Substitutions in a nanobody designed against CbpM

The target was the chaperone modulatory protein CbpM: MMLETDVLAQIQGMTRTRLRICIEQEWVRPARSDRGHAFDALDVARLRLIAELTEDLQVNDDAVPIILSLVDQVHGLKRRLRLLDEAVAEQDETVRARIAEHLQTRESS

The starting nanobody, numbered sequentially like the target and not by an antibody scheme, was: QLQLVESGGGLVQAGGSMRLSCAASRNEDLFSMGWHRQAPGKQRELVAKIALRVPKYADSVKGRFTISRDNTKNTVYLQMNSLKVEDTAVYYCAALDLDDFAYYWGQGTQVTVSS

In silico complex, binder last:
């Protein structure tokens, strides 16, 4: 867990003002502790993404929550697909082969 | 879970050139990749990064270093030209992975520029 001062030191392009906007807009939802907001590794990576969108790619603030929502949806879909792939991998070869053939047929259409 | 493996470091004379490579163990969904460096007794600093296709550079390396990314090999390169003694540092690869919202670091590669 990182405190606000640690985050500001580690993320280029993140100011105290920007960080507080991120929290206020709920673009990041850090835990609260006796020493203020505490950021886990997921929070810090999300803040790095926000900084890269706004500072490097010049994405305006109105688009940030839209992009974050889309990224969250993609992450959720990929997690579900990975769980499905793991379940398929646990099946015998006959089942896996039929699934692979079905997918190949659909892509060719 | 993402592994970043740097290569290409070593000893070079001032004015020379060197190319660093960093290969990621997965091929997909790295939003950005880049290089940081840490000289002895100094804080780690950004050198260059590339988000999607947009490069950014530290002022101290603009015009001398070029970052490029080969998404088919999931590899980022740092071409370092006109090297100076002050470029001596351990160079770390870094990547922002959207799949798990994690920021990953490599183990670092030493670059030593002698006069």
């Amino acid at each position: 867990m990182m405190l606000e001062t640690d985050v500001l030191a580690q993320i280029q392009g993140m100011t105290r003002t920007r960080l507080r906007i991120c929290i206020e807009q709920e673009w990041v939802r850090p835990a609260r502790s006796d020493r203020g907001h505490a950021f886990d590794a997921l929070d810090v990576a999300r803040l790095r993404l926000i900084a890269e969108l706004t500072e490097d790619l010049q994405v305006n603030d109105d688009a940030v929550p839209i992009i974050l929502s889309l990224v969250d949806q993609v992450h959720g879909l990929k997690r579900r697909l990975r769980l499905l792939d793991e379940a398929v991998a646990e099946q015998d070869e006959t089942v896996r082969a039929r699934i692979a053939e079905h997918l190949q047929t659909r892509e060719s259409s | 879970q993402l592994q970043l493996v740097e290569s290409g470091g070593g000893l070079v004379q001032a004015g020379g050139s060197m190319r660093l490579s960093c290969a990621a163990s997965r091929n997909e969904d790295l939003f950005s990749m880049g290089w940081h460096r840490q000289a002895p007794g100094k804080q780690r600093e950004l050198v260059a990064k590339i988000a999607l296709r947009v490069p950014k550079y530290a002022d101290s390396v603009k015009g001398r270093f070029t970052i490029s990314r080969d998404n088919t090999k999931n590899t980022v390169y740092l071409q370092m030209n006109s090297l100076k003694v002050e470029d001596t540092a351990v160079y770390y690869c870094a990547a922002l992975d959207l799949d798990d919202f994690a920021y990953y670091w490599g183990q670092g590669t030493q670059v030593t520029v002698s006069s």

All structures and binding outcomes described here were computed, and none was tested by experiment.

Trial 1 introduced Ala51→Phe + Leu52→Asp + Asp99→Asn into the starting design, the first parent. In the binder's CDR2, Ala51 and Leu52 rested against target Leu57, while Asp99 in CDR3 made a backbone hydrogen bond to target His75. Predicted binding was essentially unchanged, and the parent was kept. Phe51 lay across target Glu52, Asp56 and Leu57, and binder Asn99 and Tyr103 hydrogen-bonded to target Lys78 and Glu52, respectively. However, Asp52 found no lasting partner, and binder Leu46, Val54 and Lys56 lost their packing, so gains and losses may have cancelled.

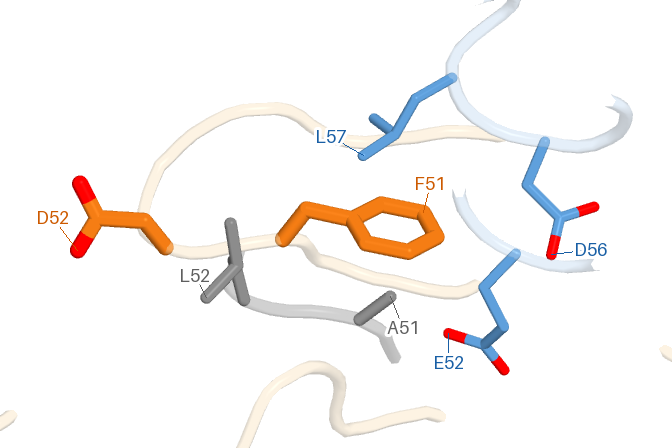
Ala51→Phe and Leu52→Asp beside target Glu52, Asp56 and Leu57, with old side chains in gray, new ones in orange and target residues in blue. These views use one predicted model apiece and draw its polar contacts as dashes; some don't hold up in repeat predictions, and the text doesn't count them.

Trial 2 made Ser32→Asp in CDR1, where the serine hydrogen-bonded to target Glu52. The variant's modelled grip on the target loosened greatly. It could not be placed reliably on CbpM, but a likely cause was repulsion between the new carboxylate and that of the target glutamate.

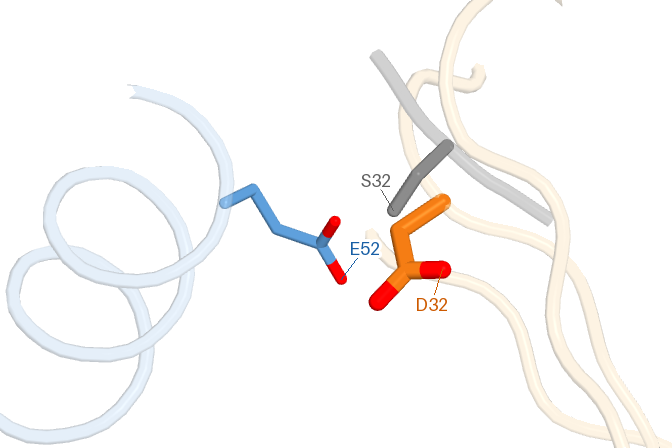
Ser32→Asp beside target Glu52.

Trial 3 made Leu96→Arg in CDR3, replacing a side chain that sat against target Ala45 and Leu49. The complex was predicted to form far less readily. No dependable bound structure emerged. Arginine presumably suited this nonpolar stretch of helix poorly, because burying a charge costs it the water that normally stabilizes it.

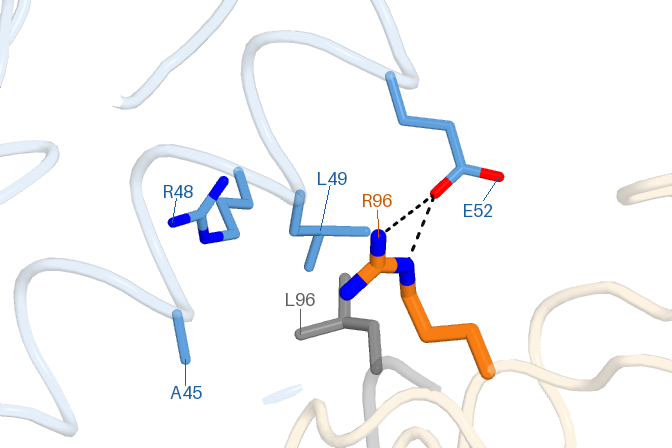
Leu96→Arg with target Ala45, Arg48, Leu49 and Glu52.

Trial 4 made Ser32→Tyr, again replacing the CDR1 hydrogen-bond partner of target Glu52. The mutant's computed binding was diminished, and its position on the target was uncertain. Tyrosine retained a hydroxyl but carried it at the end of a large ring, which suggested that the site needed a short side chain as well as a hydrogen-bond donor.

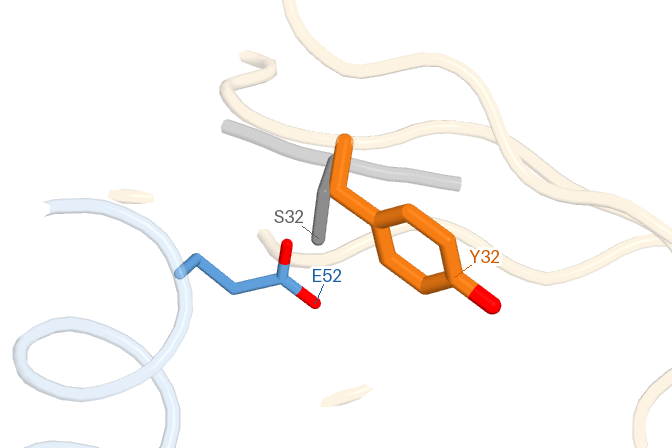
Ser32→Tyr beside target Glu52.

Trial 5 made Ala102→Val at a CDR3 position that only grazed target Ala45. With this substitution, the association seemed to deteriorate in the prediction. The model gave no trustworthy contacts, and so slight an original contact did not explain the loss. Valine, which branches close to the backbone, may have disturbed the shape of the loop.

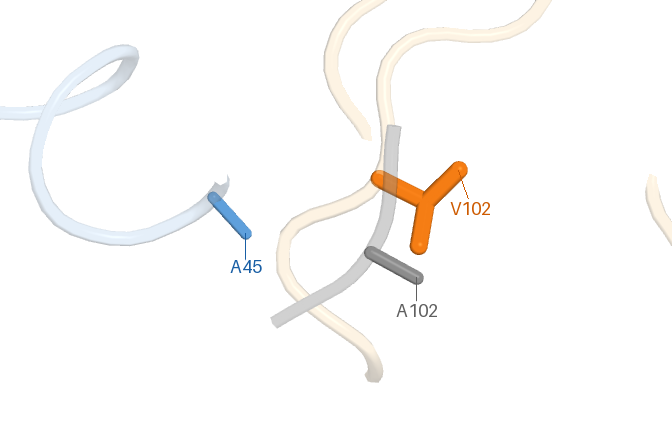
Ala102→Val beside target Ala45.

Trial 6 made Phe31→Leu in CDR1, where the ring lay on target Leu49, Leu53 and Leu57. Binding after the substitution was predicted to be reduced. The bound arrangement was left unresolved. Since leucine is also hydrophobic, the size or flat face of phenylalanine probably mattered for covering this leucine-rich patch.

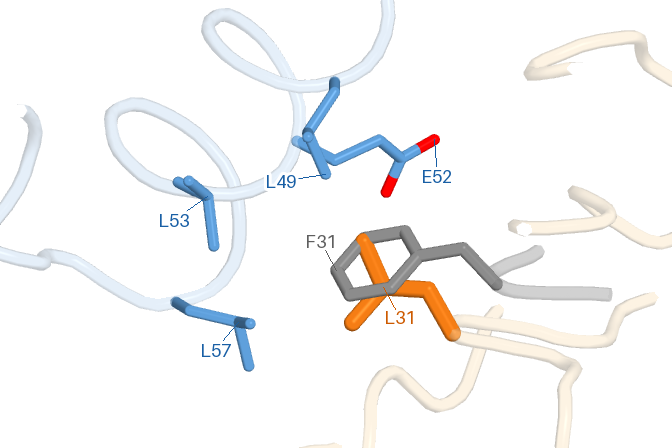
Phe31→Leu with target Leu49, Glu52, Leu53 and Leu57.

Trial 7 made Val54→Lys in CDR2, where the valine leaned on target Leu57. The predicted grip neither tightened nor loosened appreciably, and the substitution was not retained. Lys54 still packed against target Leu57, and the nearby binder Lys56 gained a salt bridge to target Asp56. The hydrocarbon stem of lysine could apparently stand in for valine, perhaps with its charged tip left in solvent.

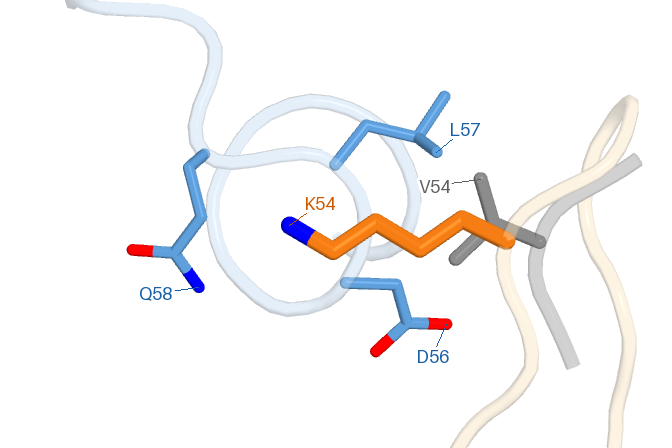
Val54→Lys with target Asp56, Leu57 and Gln58.

Trial 8 combined Phe31→Leu + Leu98→Phe + Asp99→Arg. In the parent, Phe31 covered the target's leucine patch, and the CDR3 residues Leu98 and Asp99 met target Leu49 and His75, respectively. The complex was expected to form much less readily, and no binding orientation could be assigned with confidence. Phe31→Leu had been unfavorable alone. The larger loss here suggested a further cost from the added bulk at binder position 98, the reversed charge at 99, or both.

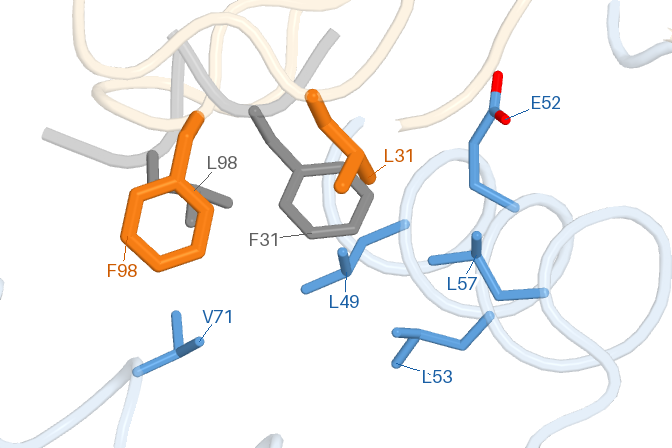
Phe31→Leu and Leu98→Phe with target Leu49, Glu52, Leu53, Leu57 and Val71.

Trial 9 made Tyr103→Ser in CDR3, where the tyrosine lay against target Arg48. Target binding by the mutant was diminished in the model, and its placement was doubtful. Serine was probably too small to supply the nonpolar surface that had met the long arginine side chain.

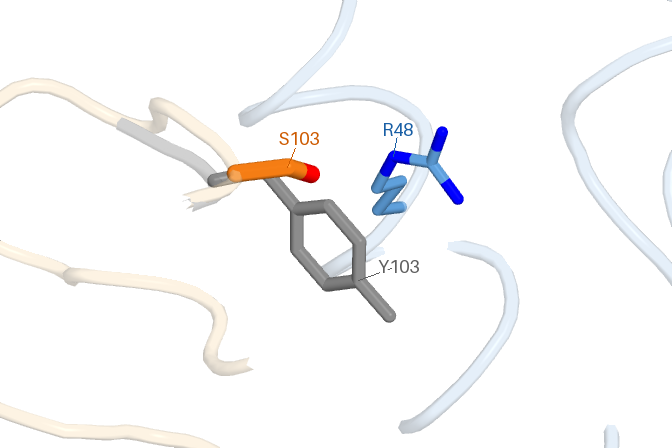
Tyr103→Ser beside target Arg48, with the variant superimposed on the parent's pose.

Trial 10 combined Leu96→Gln + Asp100→Thr + Tyr103→Phe, all in CDR3. Leu96 contacted target Ala45 and Leu49, Asp100 brushed target Leu42 and His75, and Tyr103 rested on target Arg48. The modelled association seemed to deteriorate sharply, leaving no reliable complex to inspect. A polar residue at binder position 96 was a plausible cause, given the result with arginine, but the substitutions were not tested separately.

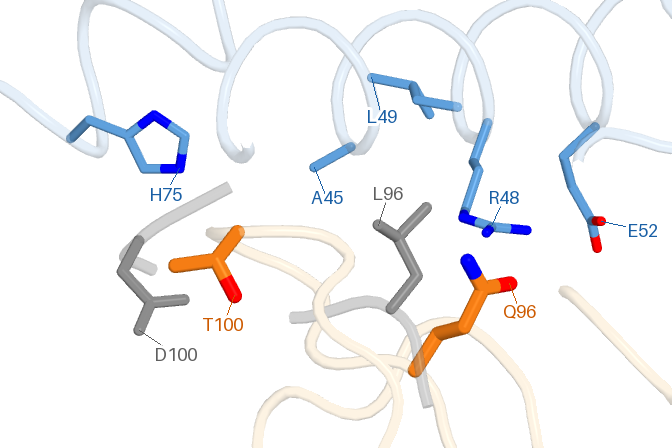
Leu96→Gln and Asp100→Thr with target Ala45, Arg48, Leu49, Glu52 and His75.

Trial 11 made Asp100→Phe alone, at the CDR3 position that lightly touched target Leu42 and His75. Predicted binding improved, and this variant replaced the starting design as the parent. Phe100 made only a glancing contact with target His75, so the contacts did not account for the gain. An indirect effect on the loop was possible.

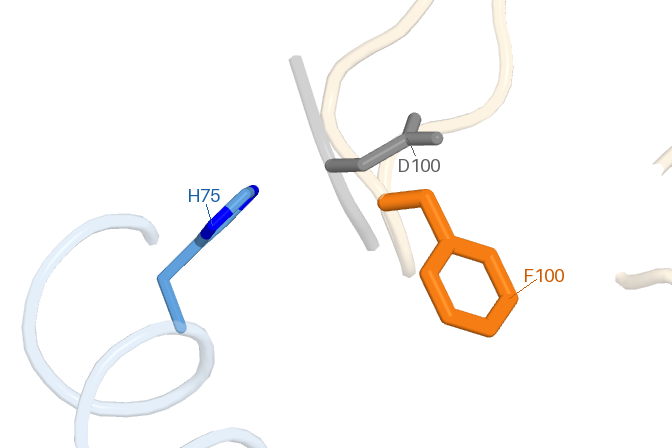
Asp100→Phe beside target His75.

Trial 12 made Ala51→Arg in the new parent, at the CDR2 alanine that abutted target Leu57. The variant's computed grip loosened drastically, and the model settled on no clear binding mode. Size alone seemed an unlikely explanation, because phenylalanine had been accommodated here in trial 1. More probably, the position was too enclosed for a long, charged side chain, despite the acidic target residues nearby.

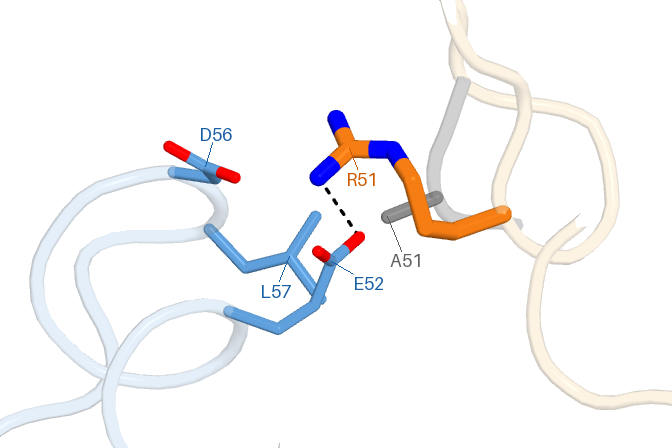
Ala51→Arg with target Glu52, Asp56 and Leu57.

Trial 13 made Lys49→Arg in CDR2, where the parent's lysine formed a salt bridge with target Asp56. The complex was predicted to form far more readily, and Arg49 was carried forward with Phe100. The arginine packed against target Glu52 and formed salt bridges with both that residue and target Asp56. Binder Lys56 also gained salt bridges to target Glu55 and Asp56, and binder Leu46, in the framework, gained a backbone hydrogen bond to target Gln12. As the charge was unchanged, the benefit probably came from the reach and breadth of the guanidinium group, which can engage neighboring carboxylates together.

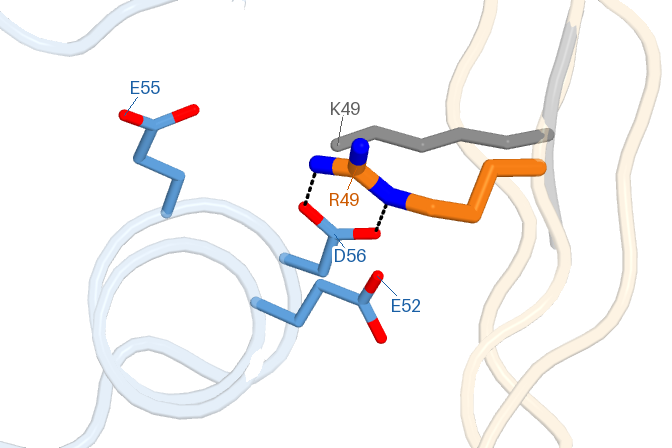
Lys49→Arg with target Glu52, Glu55 and Asp56.

Trial 14 made Ala102→Asn at the CDR3 alanine that skimmed target Ala45. The mutant's predicted binding was roughly preserved, and the parent was kept. Asn102 made only faint contact with target Ala41 and Ala45. This was consistent with a peripheral position at which valine's branching, more than its size, had been the difficulty, although the two were tested in different parents.

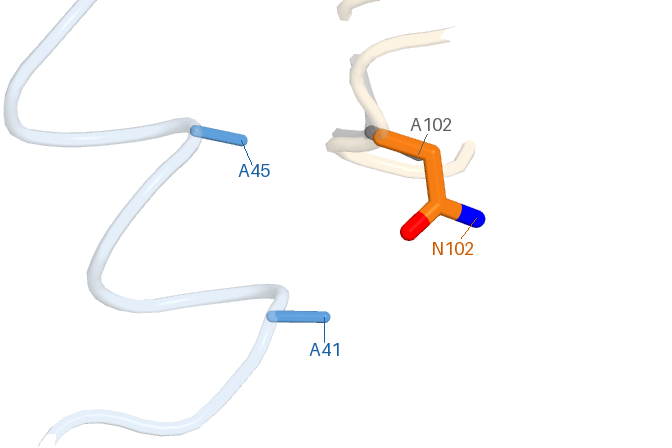
Ala102→Asn with target Ala41 and Ala45.

Trial 15 combined Asp29→Phe + Phe100→Asp + Tyr103→Glu. Asp29 in CDR1 formed a salt bridge with target Lys78, Phe100 grazed target His75, and Tyr103 lay on target Arg48. The computed association seemed to deteriorate severely. Phe29 had no persistent contact, Asp100 scarcely reached target Leu42, and binder Leu46 lost its hydrogen bond to target Gln12. Glu103 kept the packing against target Arg48 and added a salt bridge to it. That new ion pair may have been outweighed by the loss of the one at binder position 29 and the reversal of the favorable substitution at 100.

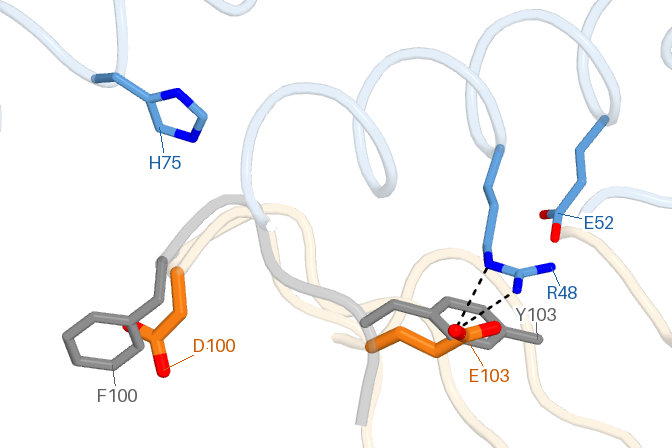
Tyr103→Glu and Phe100→Asp with target Arg48, Glu52 and His75.

Trial 16 made Leu52→Met in CDR2, where the leucine packed against target Leu57. Binding after the substitution was predicted to be about the same, and leucine was retained. Met52 touched target Leu57 only lightly, and the hydrogen bond between binder Leu46 and target Gln12 was lost. Neither contact therefore appeared to be decisive.

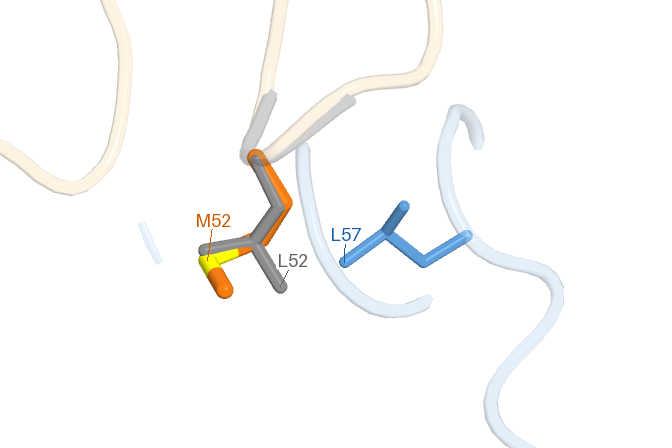
Leu52→Met beside target Leu57.

Trial 17 combined Ala51→Val + Phe100→Glu + Phe101→Leu. Ala51 in CDR2 met target Leu57, while in CDR3 Phe100 brushed target His75 and Phe101 sat among target Leu42, Arg46, Leu49 and Val71. The predicted grip tightened, and the variant became the parent. Val51 contacted target Glu52, Asp56 and Leu57, and Leu101 nestled against target Leu42, Ala45, Arg46, Leu49 and His75, whereas Glu100 stayed at the margin near target His75. Binder Arg49 gained packing against target Asp56 and binder Leu98 a backbone hydrogen bond to target His75, although binder Leu96 lost contact with target Ala45. A closer nonpolar fit at binder position 51 or 101 was a plausible explanation, but no single substitution could be credited.

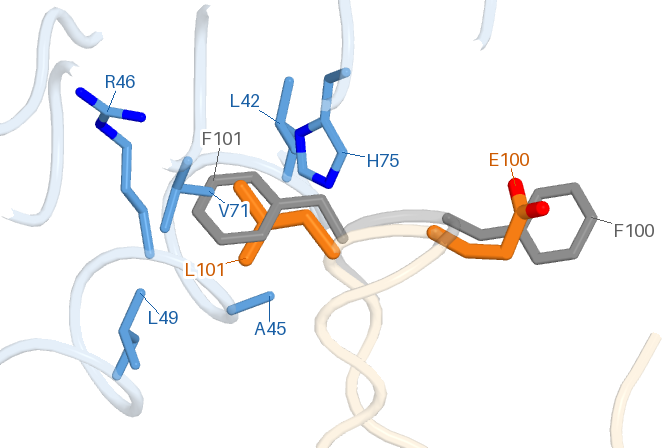
Phe101→Leu and Phe100→Glu with target Leu42, Ala45, Arg46, Leu49, Val71 and His75.

Trial 18 made Tyr103→Val at the CDR3 tyrosine resting on target Arg48. The modelled association seemed to hold, and the parent was kept. Val103 packed against target Ala45 and Arg48, while binder Arg49 came close to the like charge of target Arg48. Taken with the serine result in an earlier parent, this suggested that binder position 103 needed some nonpolar bulk but not necessarily a ring.

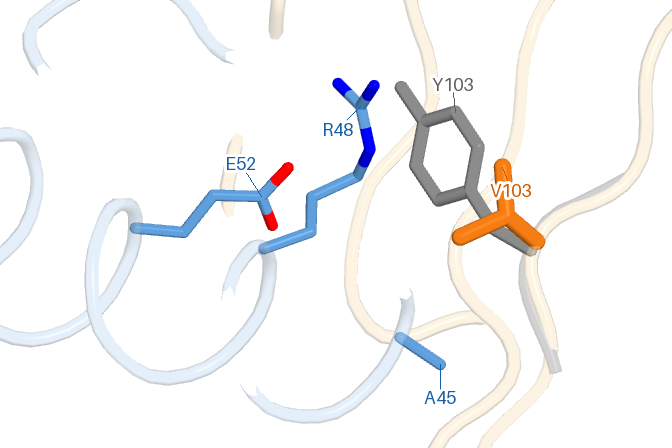
Tyr103→Val with target Ala45, Arg48 and Glu52.

The best design overall was that of trial 17, which differed from the start by Lys49→Arg + Ala51→Val + Asp100→Glu + Phe101→Leu. Its interface was modelled with confidence, and its predicted binding was far better than that of the starting nanobody.

Its sequence was: QLQLVESGGGLVQAGGSMRLSCAASRNEDLFSMGWHRQAPGKQRELVARIVLRVPKYADSVKGRFTISRDNTKNTVYLQMNSLKVEDTAVYYCAALDLDELAYYWGQGTQVTVSS

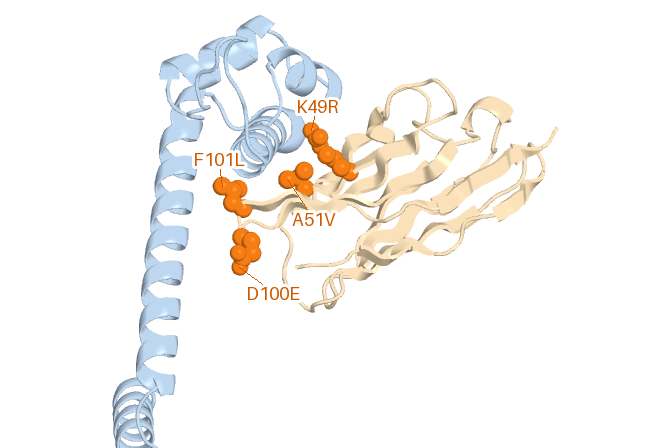
The whole final complex, with the target in pale blue, the binder in pale orange and the side chains that differ from the start as orange spheres.

Taken together, the predictions favored a binder that matched two adjoining helical surfaces of CbpM, one acidic and one nonpolar. The acidic surface, formed by target Glu52, Glu55 and Asp56, was best met by arginine at binder position 49, which gave the largest gain from a single substitution. Binder Lys56 supplied further salt bridges, and the small, neutral binder Ser32 supplied a hydrogen bond. The nonpolar surface, running from target Leu42 and Ala45 through Leu49 to Leu57, was best covered by binder Phe31, Leu96 and Leu98, together with Val51 and Leu101, whose advantage was seen only in combination. Beside these surfaces, binder position 103 offered tyrosine or valine to target Arg48, binder Leu98 and Asp99 made backbone hydrogen bonds to target His75, and the same aspartate paired with target Lys78.

The predictions allowed more latitude at binder positions 52 and 54, and both phenylalanine and glutamate appeared at 100 in improved designs. They disfavored an acidic or bulky residue at binder position 32, arginine at 51 or 96, leucine in place of the ring at 31, valine at 102 and serine at 103. Positive charge was thus favored where it could reach the target's carboxylates, and was best kept away from the positions pressed most closely against its leucines.